Designing a nanobody against a Crp/Fnr family regulator

The target is a Crp/Fnr family transcriptional regulator from Micrococcales: MDDVTALLAQARADVTAQSTATVAQRVATTLLRLAEKFGQDSSSGATLIQLPLSRTDLAGMTGSTPESVSRVMSQLRKDGIIDSGRRWTAILDGDRLLATVAASA

The starting nanobody, numbered sequentially along its chain, is: EVQLVESGGGVVQPGGSLRLSCAASGSISSIVTTAWYRQAPGKQRELVALIHRNGVTVSADSVKGRFTISRVNAKDTVYLQMNSLRPEDTALYYCYMRQLPPGGETDYWGQGTLVTVSS

Structure prediction before any mutation:
Amino acid sequence: MDDVTALLAQARADVTAQSTATVAQRVATTLLRLAEKFGQDSSSGATLIQLPLSRTDLAGMTGSTPESVSRVMSQLRKDGIIDSGRRWTAILDGDRLLATVAASA
Amino acid sequence: EVQLVESGGGVVQPGGSLRLSCAASGSISSIVTTAWYRQAPGKQRELVALIHRNGVTVSADSVKGRFTISRVNAKDTVYLQMNSLRPEDTALYYCYMRQLPPGGETDYWGQGTLVTVSS
């Protein structure tokens, strides 16, 4: 079984159990889990996730829509918490991303 | 329209070094991300290294410890110092910049500079 497939199944199950979490909380949680499983840490403290994560993939993992995921990802990028490009996502500030998980809606 | 111009590519022996540079043809304000990508024959384009405007740098595992990205502050010039080059580093290297101007996000790509590592 592919590690990515197992992670996807786990992420979907977790989102279902946390139906009160906001889309931002679910996206941040998902990114942190992907970083833990597939992340490449740098000496600067940033973590690189070299996976081709489409908005549709993230929407499926978070139980939301591609449009909602896109808005959350764009805001995280504007805030300097993450960066992303074709086939990669970087967590630039893990502490602030974790704070997003803990924030109340 | 602003274009990115890469330079510094060439042919080098294994173990050698090259420094790539990239400059914009005009002024680009509010650059958030500057990066180098590469594409080897028959492979997909992949991220090599990036530098964010907050100073954070990220590198792919395949080049970690050998390649260093840097940027000169008051200028939109980015460098990729490539040390301990290997034949598998042979690729077309692309400069990339992402801008956040008022009214939207804009991506800029260079045309690429070829790096060939062979005996």
């Amino acid at each position: 079984m592919d590690d990515v497939t197992a992670l996807l199944a786990q992420a979907r199950a977790d989102v279902t159990a946390q139906s009160t979490a906001t889309v931002a909380q679910r996206v941040a949680t998902t990114l942190l889990r992907l970083a833990e499983k597939f992340g490449q840490d740098s000496s600067s403290g940033a973590t690189l996730i070299q996976l081709p994560l489409s908005r549709t993939d993230l929407a499926g993992m978070t139980g939301s829509t591609p449009e909602s995921v896109s808005r959350v990802m764009s805001q995280l990028r504007k805030d300097g918490i993450i960066d992303s490009g074709r086939r990669w996502t970087a967590i630039l500030d893990g502490d602030r991303l974790l704070a997003t998980v803990a924030a109340s809606a | 329209e602003v274009q990115l111009v890469e330079s510094g590519g060439g042919v080098v022996q294994p173990g050698g070094s090259l420094r790539l540079s990239c400059a914009a043809s005009g002024s680009i304000s509010s650059i958030v991300t500057t990066a180098w990508y590469r594409q080897a024959p028959g492979k997909q384009r992949e991220l090599v290294a990036l530098i964010h405007r907050n100073g954070v740098t990220v590198s792919a595992d395949s080049v970690k410890g050998r390649f260093t990205i840097s940027r000169v502050n008051a200028k939109d010039t980015v460098y990729l110092q490539m040390n301990s080059l290997r034949p598998e580093d042979t690729a077309l290297y692309y400069c990339y910049m992402r801008q956040l101007p008022p009214g939207g996000e804009t991506d800029y790509w260079g045309q690429g500079t070829l790096v060939t590592v062979s005996s």

All structures and binding effects here are inferred by computation rather than observed.

We begin with T33R/L50N/T57L. The binder's Thr33 hydrogen-bonds to the target's Asp83, Leu50 rests against target Trp88, and the Thr57 backbone bonds to target Ser42 and Ser44. Is this variant a weaker or stronger partner? Far weaker, the prediction says. No reliable binding geometry emerges, so we keep the starting design. Arginine could complement Asp83 in charge but may be too long to fit here.

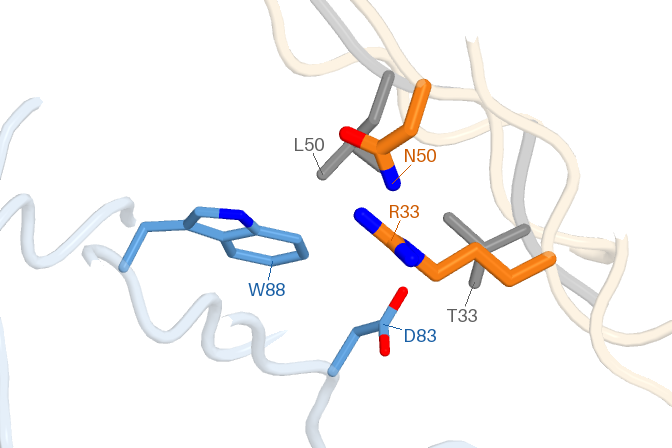
T33R and L50N near target Asp83 and Trp88, with old side chains gray, new ones orange and target residues blue. These views use one predicted model apiece and draw its polar contacts as dashes; the discussion ignores those that don't recur across predictions.

Next comes L50F/V58N, where Leu50 meets the target's Trp88 and Val58 its Leu48. Does the pair reduce predicted affinity? Yes, sharply, and the complex becomes uncertain. Polar asparagine is probably a poor neighbor for a leucine, though phenylalanine may share the blame.

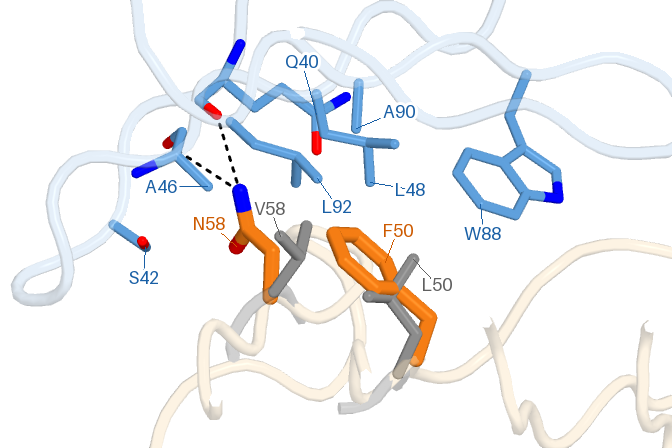
V58N and L50F among target residues including Leu48 and Trp88.

Consider V32I/T33S/L100Q. Of the old residues, only Thr33 steadily touches the target, at Asp83. Is the combination expected to enhance or reduce affinity? To enhance it, and this becomes the best design so far. Ser33 keeps the hydrogen bond, Gln100 grazes target Lys78, and Ile32 makes no lasting contact. A hydroxyl seems sufficient at position 33, but these small contact changes hardly explain the gain.

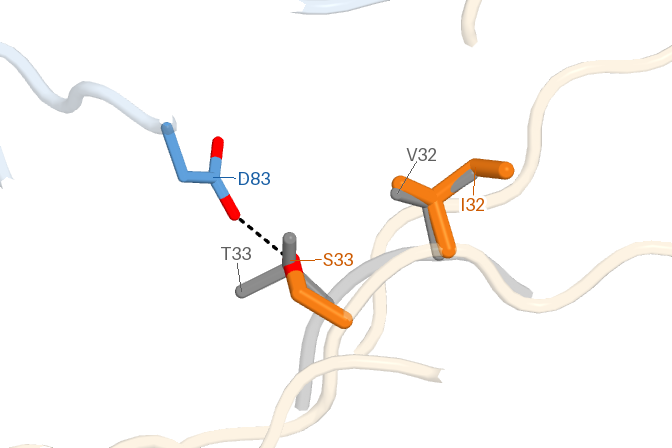
T33S and V32I, shown with target Asp83.

From that design, S33F/L50K/R98K replaces the serine bonded to target Asp83, the leucine against Trp88, and an arginine that forms a salt bridge with Asp83. Is binding lost? Yes, predicted binding falls steeply, with no dependable placement. Phenylalanine cannot supply the serine's hydrogen bond, and lysine may bury a charge where a nonpolar side chain sat.

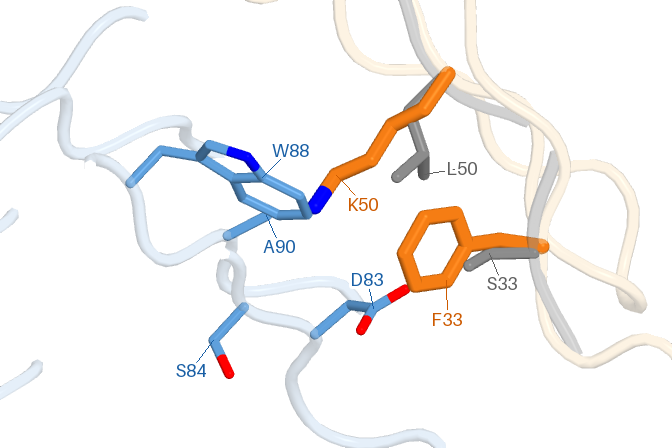
L50K and S33F laid onto the earlier design's pose, near target Asp83 and Trp88.

In V56N/Q100L/E105T, the outgoing Val56 leans on target Leu92, Gln100 brushes Lys78, and Glu105 pairs with Arg77. Is the variant a weaker or stronger partner? Much weaker, it appears from the model, which cannot settle on a complex. Giving up both a hydrophobic contact and a salt bridge is a plausible cause.

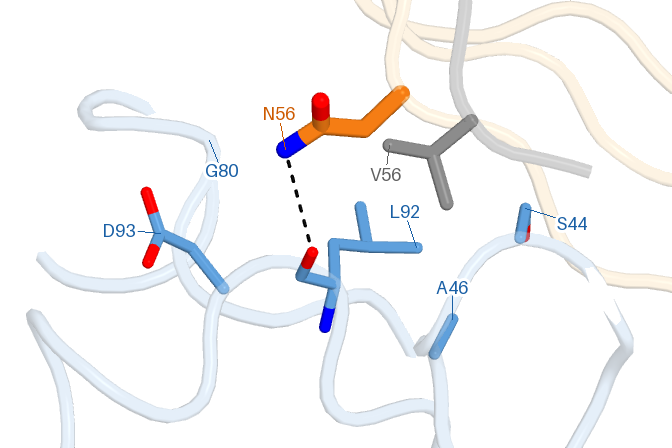
V56N among target residues including Ala46 and Leu92.

Now take L50F/S59V/R98K. Leu50 touches the target's Trp88, Ser59 lightly meets Gln40 and Leu48, and Arg98 pairs with Asp83. Does this reduce affinity? Yes, computed affinity drops. Yet Phe50 reaches target Asp83, Trp88, Ala90 and Leu92, and Lys98 keeps the salt bridge while bonding to the Ser84 backbone. Val59 has no steady partner. Broader contact need not mean better fit, and the ring may crowd its site.

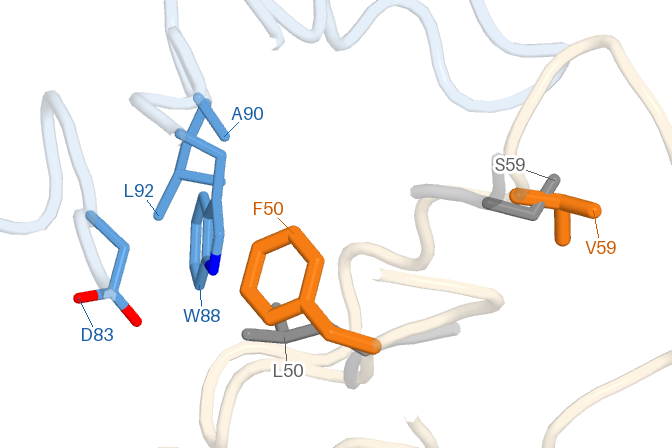
L50F and S59V, with target Asp83, Trp88, Ala90 and Leu92.

N54T/V56A alters the binder's second loop, CDR2, where Asn54 skims target Gly80 and Val56 sits against Leu92. Should we expect it to enhance or reduce affinity? To reduce it. Ala56 still reaches Leu92, but Thr54 drifts out of contact and the binder's Leu47 loses target Leu48. The shorter side chains may seat the loop less snugly.

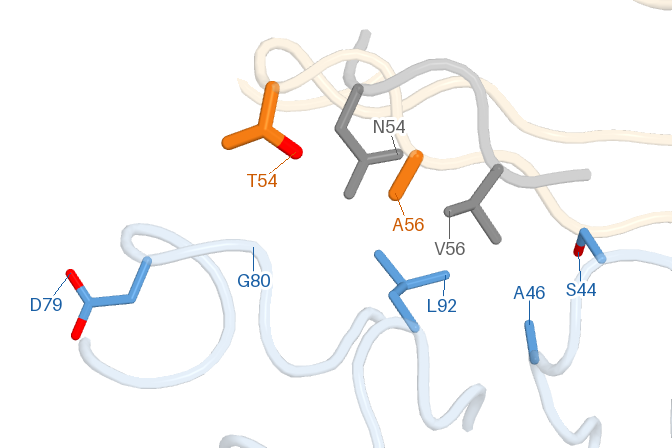
V56A and N54T near target Gly80 and Leu92.

With S33H/H52Y/R98E, we change Ser33 and Arg98, both bonded to target Asp83, and His52, which lies against Leu92. Is binding lost? Yes, the modelled decline is severe, and no trustworthy arrangement remains. Glutamate likely repels Asp83, while the larger rings may add crowding.

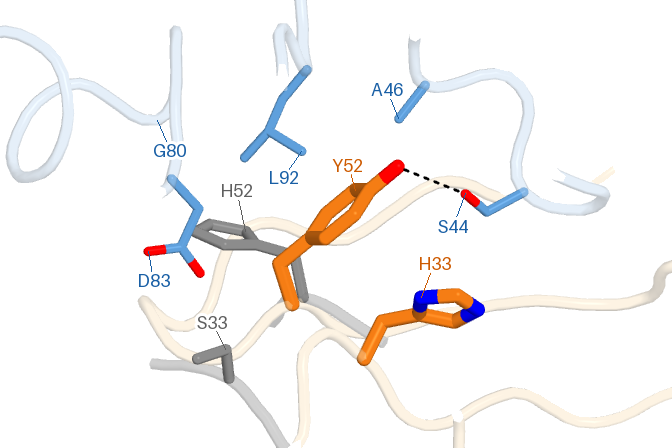
H52Y and S33H near target Asp83 and Leu92.

What about T34M/L50V/P101R? Leu50 contacts target Trp88, whereas Thr34 and Pro101 have no steady partners. Is the variant weaker or stronger? Far stronger, by prediction, making it the best design so far. Val50 still meets Trp88, and Met34 and Arg101 stay out of steady contact. Elsewhere, the binder's His52, Arg53 and Asn54 gain hydrogen bonds to the backbones of target Arg77, Lys78 and Gly80, respectively, while Thr57 and Asp61 lose backbone bonds to Ser42 and Gln40. A smaller residue at 50 may let CDR2 settle differently, although the other mutations could act indirectly.

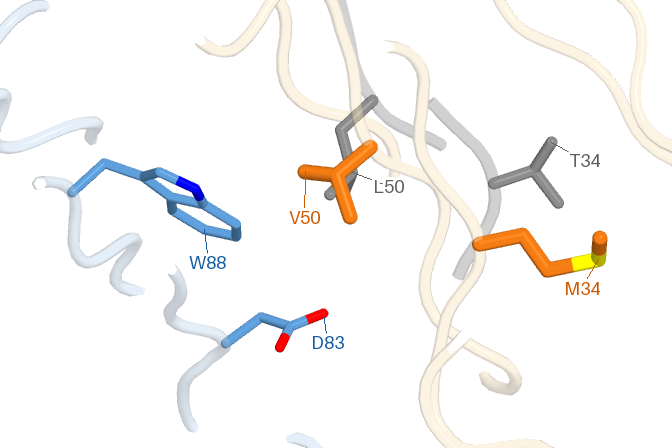
L50V and T34M, shown with target Asp83 and Trp88.

On this background comes H52R/N54L/R98D. His52 and Asn54 hold the target backbone at Arg77 and Gly80, and Arg98 pairs with Asp83. Does the change reduce affinity? Yes, greatly in the prediction, which yields no convincing complex. Leucine has no side-chain hydrogen-bond donor, and aspartate probably turns attraction to Asp83 into repulsion.

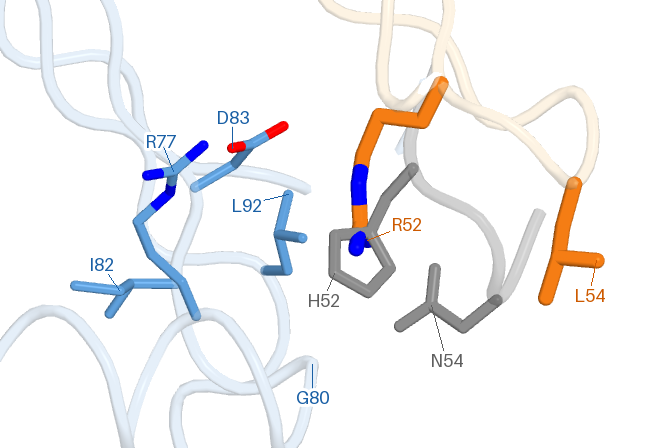
H52R and N54L near target Arg77, Gly80 and Asp83.

H52T/N54T/V56F replaces the same histidine and asparagine, along with the valine against target Leu92. Is it expected to enhance or reduce affinity? To reduce it heavily, with the binder's position left in doubt. Threonines can donate hydrogen bonds but may be too short to reach this backbone, and phenylalanine may be too bulky.

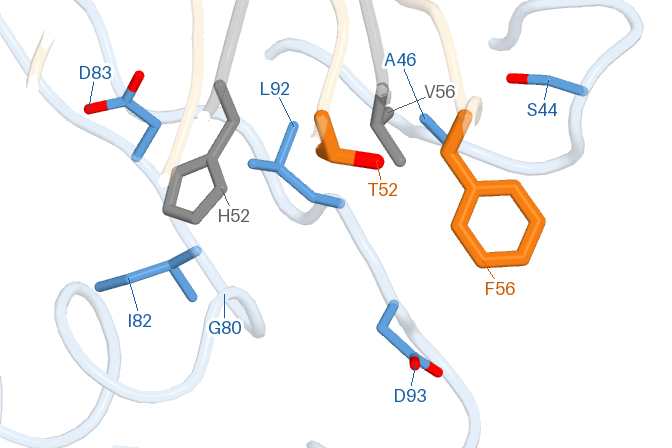
H52T and V56F near target Gly80, Asp83 and Leu92.

Turn to V50H/H52Q/R98H. Val50 adjoins target Trp88, His52 bonds to the Arg77 backbone, and Arg98 engages Asp83 and the Ser84 backbone. Is binding lost? Yes, predicted binding plunges, and no clear docking survives. Histidine is shorter than arginine and mostly uncharged, so it likely cannot sustain the salt bridge.

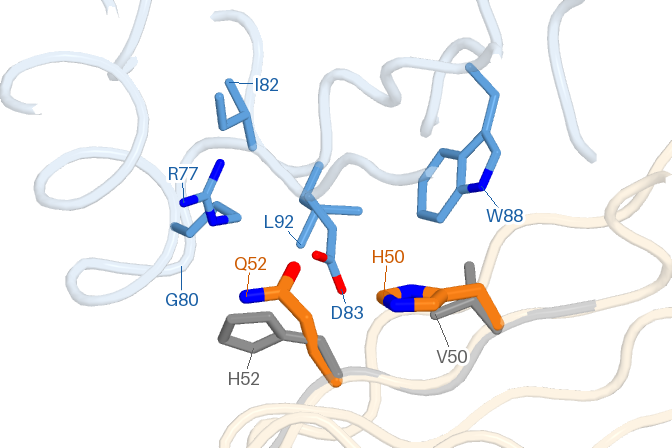
H52Q and V50H laid onto the earlier design's pose, near target Arg77, Asp83 and Trp88.

In V50T/S59L, the old valine lies against target Trp88 and the old serine just reaches Leu48. Is this a weaker or stronger partner? Stronger, the model suggests, and we carry it forward as the best design so far. Thr50 keeps the Trp88 contact and adds a hydrogen bond to target Asp83. Leu59 lies against target Ser43 and bonds through its backbone to Ser42, while the binder's Thr57 gains bonds to Ser43 and Ser44. Threonine has valine's shape plus a hydroxyl, which seems to suit a spot between a ring and an acid, but either mutation could drive the gain.

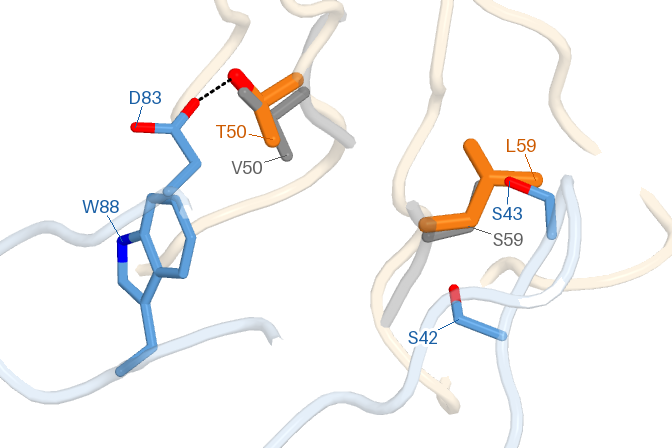
V50T and S59L, with target Ser42, Ser43, Asp83 and Trp88.

S30G/V56S/L59S changes Ser30, which has no steady contact, Val56 beside target Leu92, and Leu59 beside Ser42 and Ser43. Does it reduce affinity? Yes, the prediction is for weaker binding. Gly30 stays out of contact and Ser56 still touches Leu92, but Ser59 only grazes Leu48, and the binder's Thr57 loses its recently gained bonds. That reversal suggests position 59 helps align CDR2 with the target's serines.

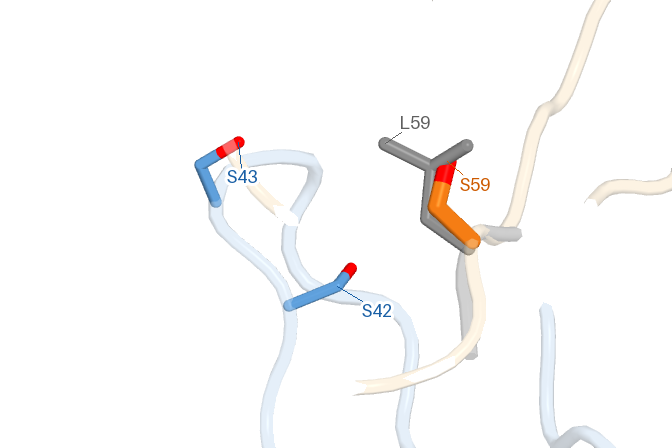
L59S beside target Ser42 and Ser43.

Next, S33Y/V56F/T57Q replaces the binder's partners for target Asp83, Leu92, and Ser43 and Ser44, respectively. Is it expected to enhance or reduce affinity? To reduce it drastically, leaving no credible complex. Every replacement is larger than the original, so crowding is a reasonable guess.

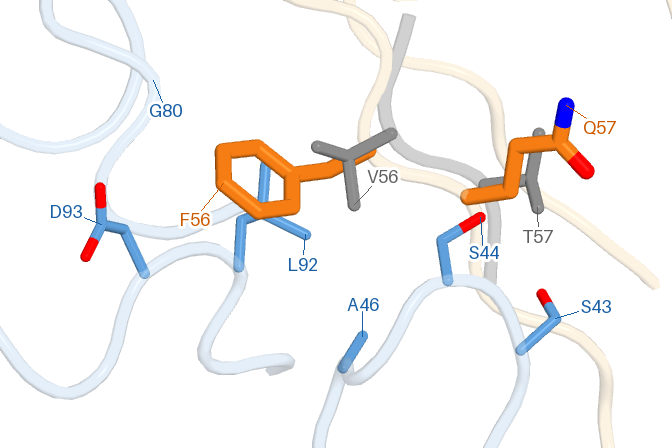
V56F and T57Q laid onto the earlier design's pose, near target Ser43, Ser44 and Leu92.

Consider I32E/R98H/E105Y. Ile32 now rests on target Arg77, Arg98 pairs with Asp83, and Glu105 bonds to Ser74 and Arg77. Is binding lost? Yes, computed binding collapses and the geometry is unresolved. A new glutamate near Arg77 probably cannot make up for disrupting both established salt bridges.

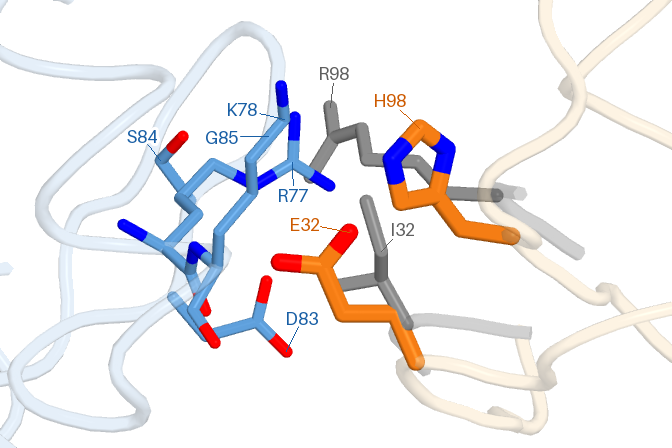
R98H and I32E near target Arg77, Lys78 and Asp83.

T50L/Q100L restores two starting residues. Thr50 currently engages target Asp83 and Trp88, and Gln100 lies against Lys78. Is the variant weaker or stronger? Far weaker, as modelled. Leu50 keeps Trp88 but cannot hydrogen-bond to Asp83, and Leu100 leaves Lys78. The binder's Ile32 also loses target Arg77, and His52 loses its hold on Gly80 and the Arg77 backbone. Extra bulk at 50 may push the loops away, though the two reversions cannot be separated.

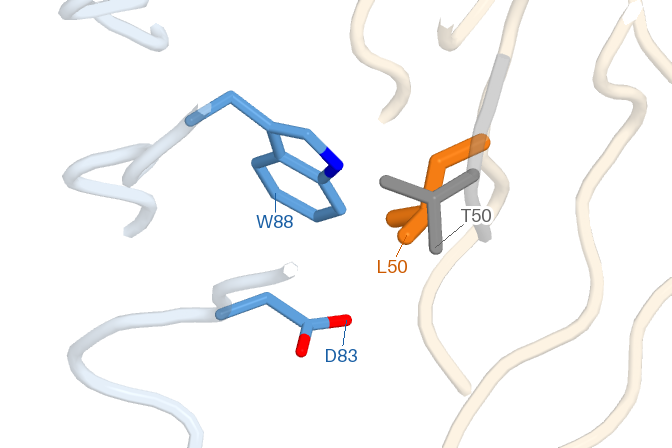
T50L beside target Asp83 and Trp88.

With S33F/V56I/E105K, we replace the serine bonded to target Asp83, the valine on Leu92, and the glutamate holding Ser74 and Arg77. Does this reduce affinity? Yes, by a wide predicted margin, with no secure placement. Lysine would face a like charge in Arg77, and an aromatic residue at 33 again accompanies a large loss.

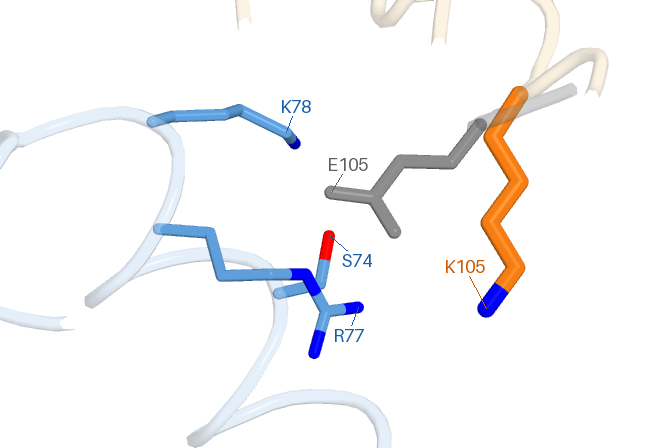
E105K laid onto the earlier design's pose, near target Ser74, Arg77 and Lys78.

Now take R53K/L59V. Arg53 bonds to the backbone of target Lys78, while Leu59 bonds to Ser42 and touches Ser43. Is the pair expected to enhance or reduce affinity? Neither, to any clear degree, so the best design so far stands. Lys53 and Val59 preserve those hydrogen bonds, although the Ser43 packing disappears. The bonds may matter more than the exact side chains.

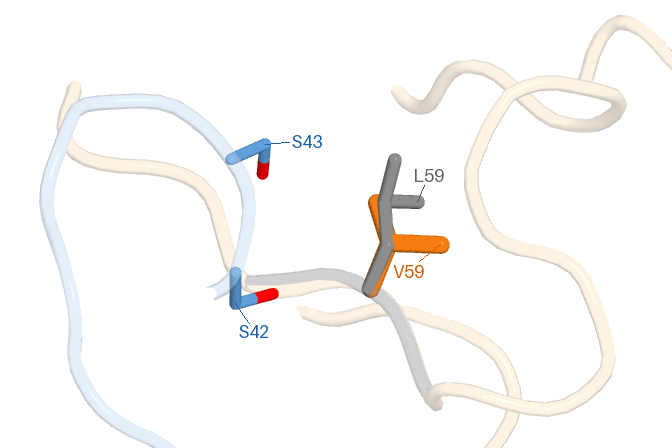
L59V beside target Ser42 and Ser43.

The overall best design comes from the V50T/S59L round and carries V32I/T33S/T34M/L50T/S59L/L100Q/P101R. It has a confidently modelled interface and is predicted to bind far better than the start: EVQLVESGGGVVQPGGSLRLSCAASGSISSIISMAWYRQAPGKQRELVATIHRNGVTVLADSVKGRFTISRVNAKDTVYLQMNSLRPEDTALYYCYMRQQRPGGETDYWGQGTLVTVSS

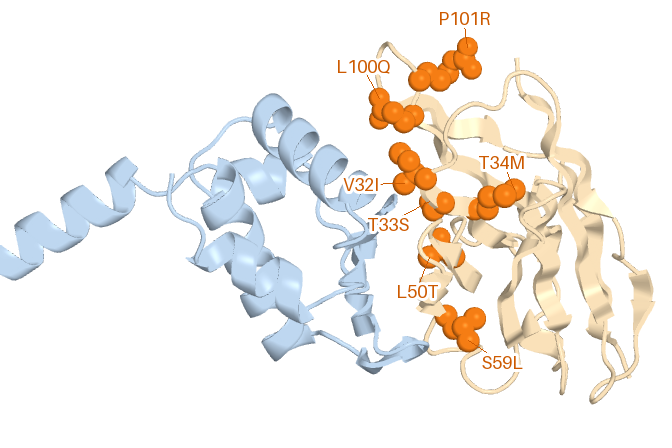
The final complex, with the target pale blue, the binder pale orange and side chains that differ from the start as orange spheres.

So what does this target want from a binder? The predictions favor surrounding its Asp83 with small hydroxyl side chains at binder positions 33 and 50 and a positive charge at 98, where the best design keeps arginine. Position 50 also meets target Trp88, and compact threonine or valine appears to suit it better than leucine. Along the target's Ser74 to Gly80 stretch, they favor Glu105 opposite Arg77, Ile32 and Gln100 for packing, and hydrogen-bond donors for the backbone: His52, Asn54, and arginine or lysine at 53.

They also favor valines at binder positions 56 and 58 against target Leu92 and Leu48, with Thr57 and leucine or valine at 59 along Ser42 to Ser44. The binder's framework contacts through Tyr37, Gln44, Leu47, Asp61 and Lys64 were never varied, so their importance is untested.

The predictions disfavor bulky residues at 33 and 50, replacing His52 or Val56, an acid at 98, and removing the acid at 105. Since every round combined mutations, these preferences describe patterns across variants, and no single mutation's effect is established.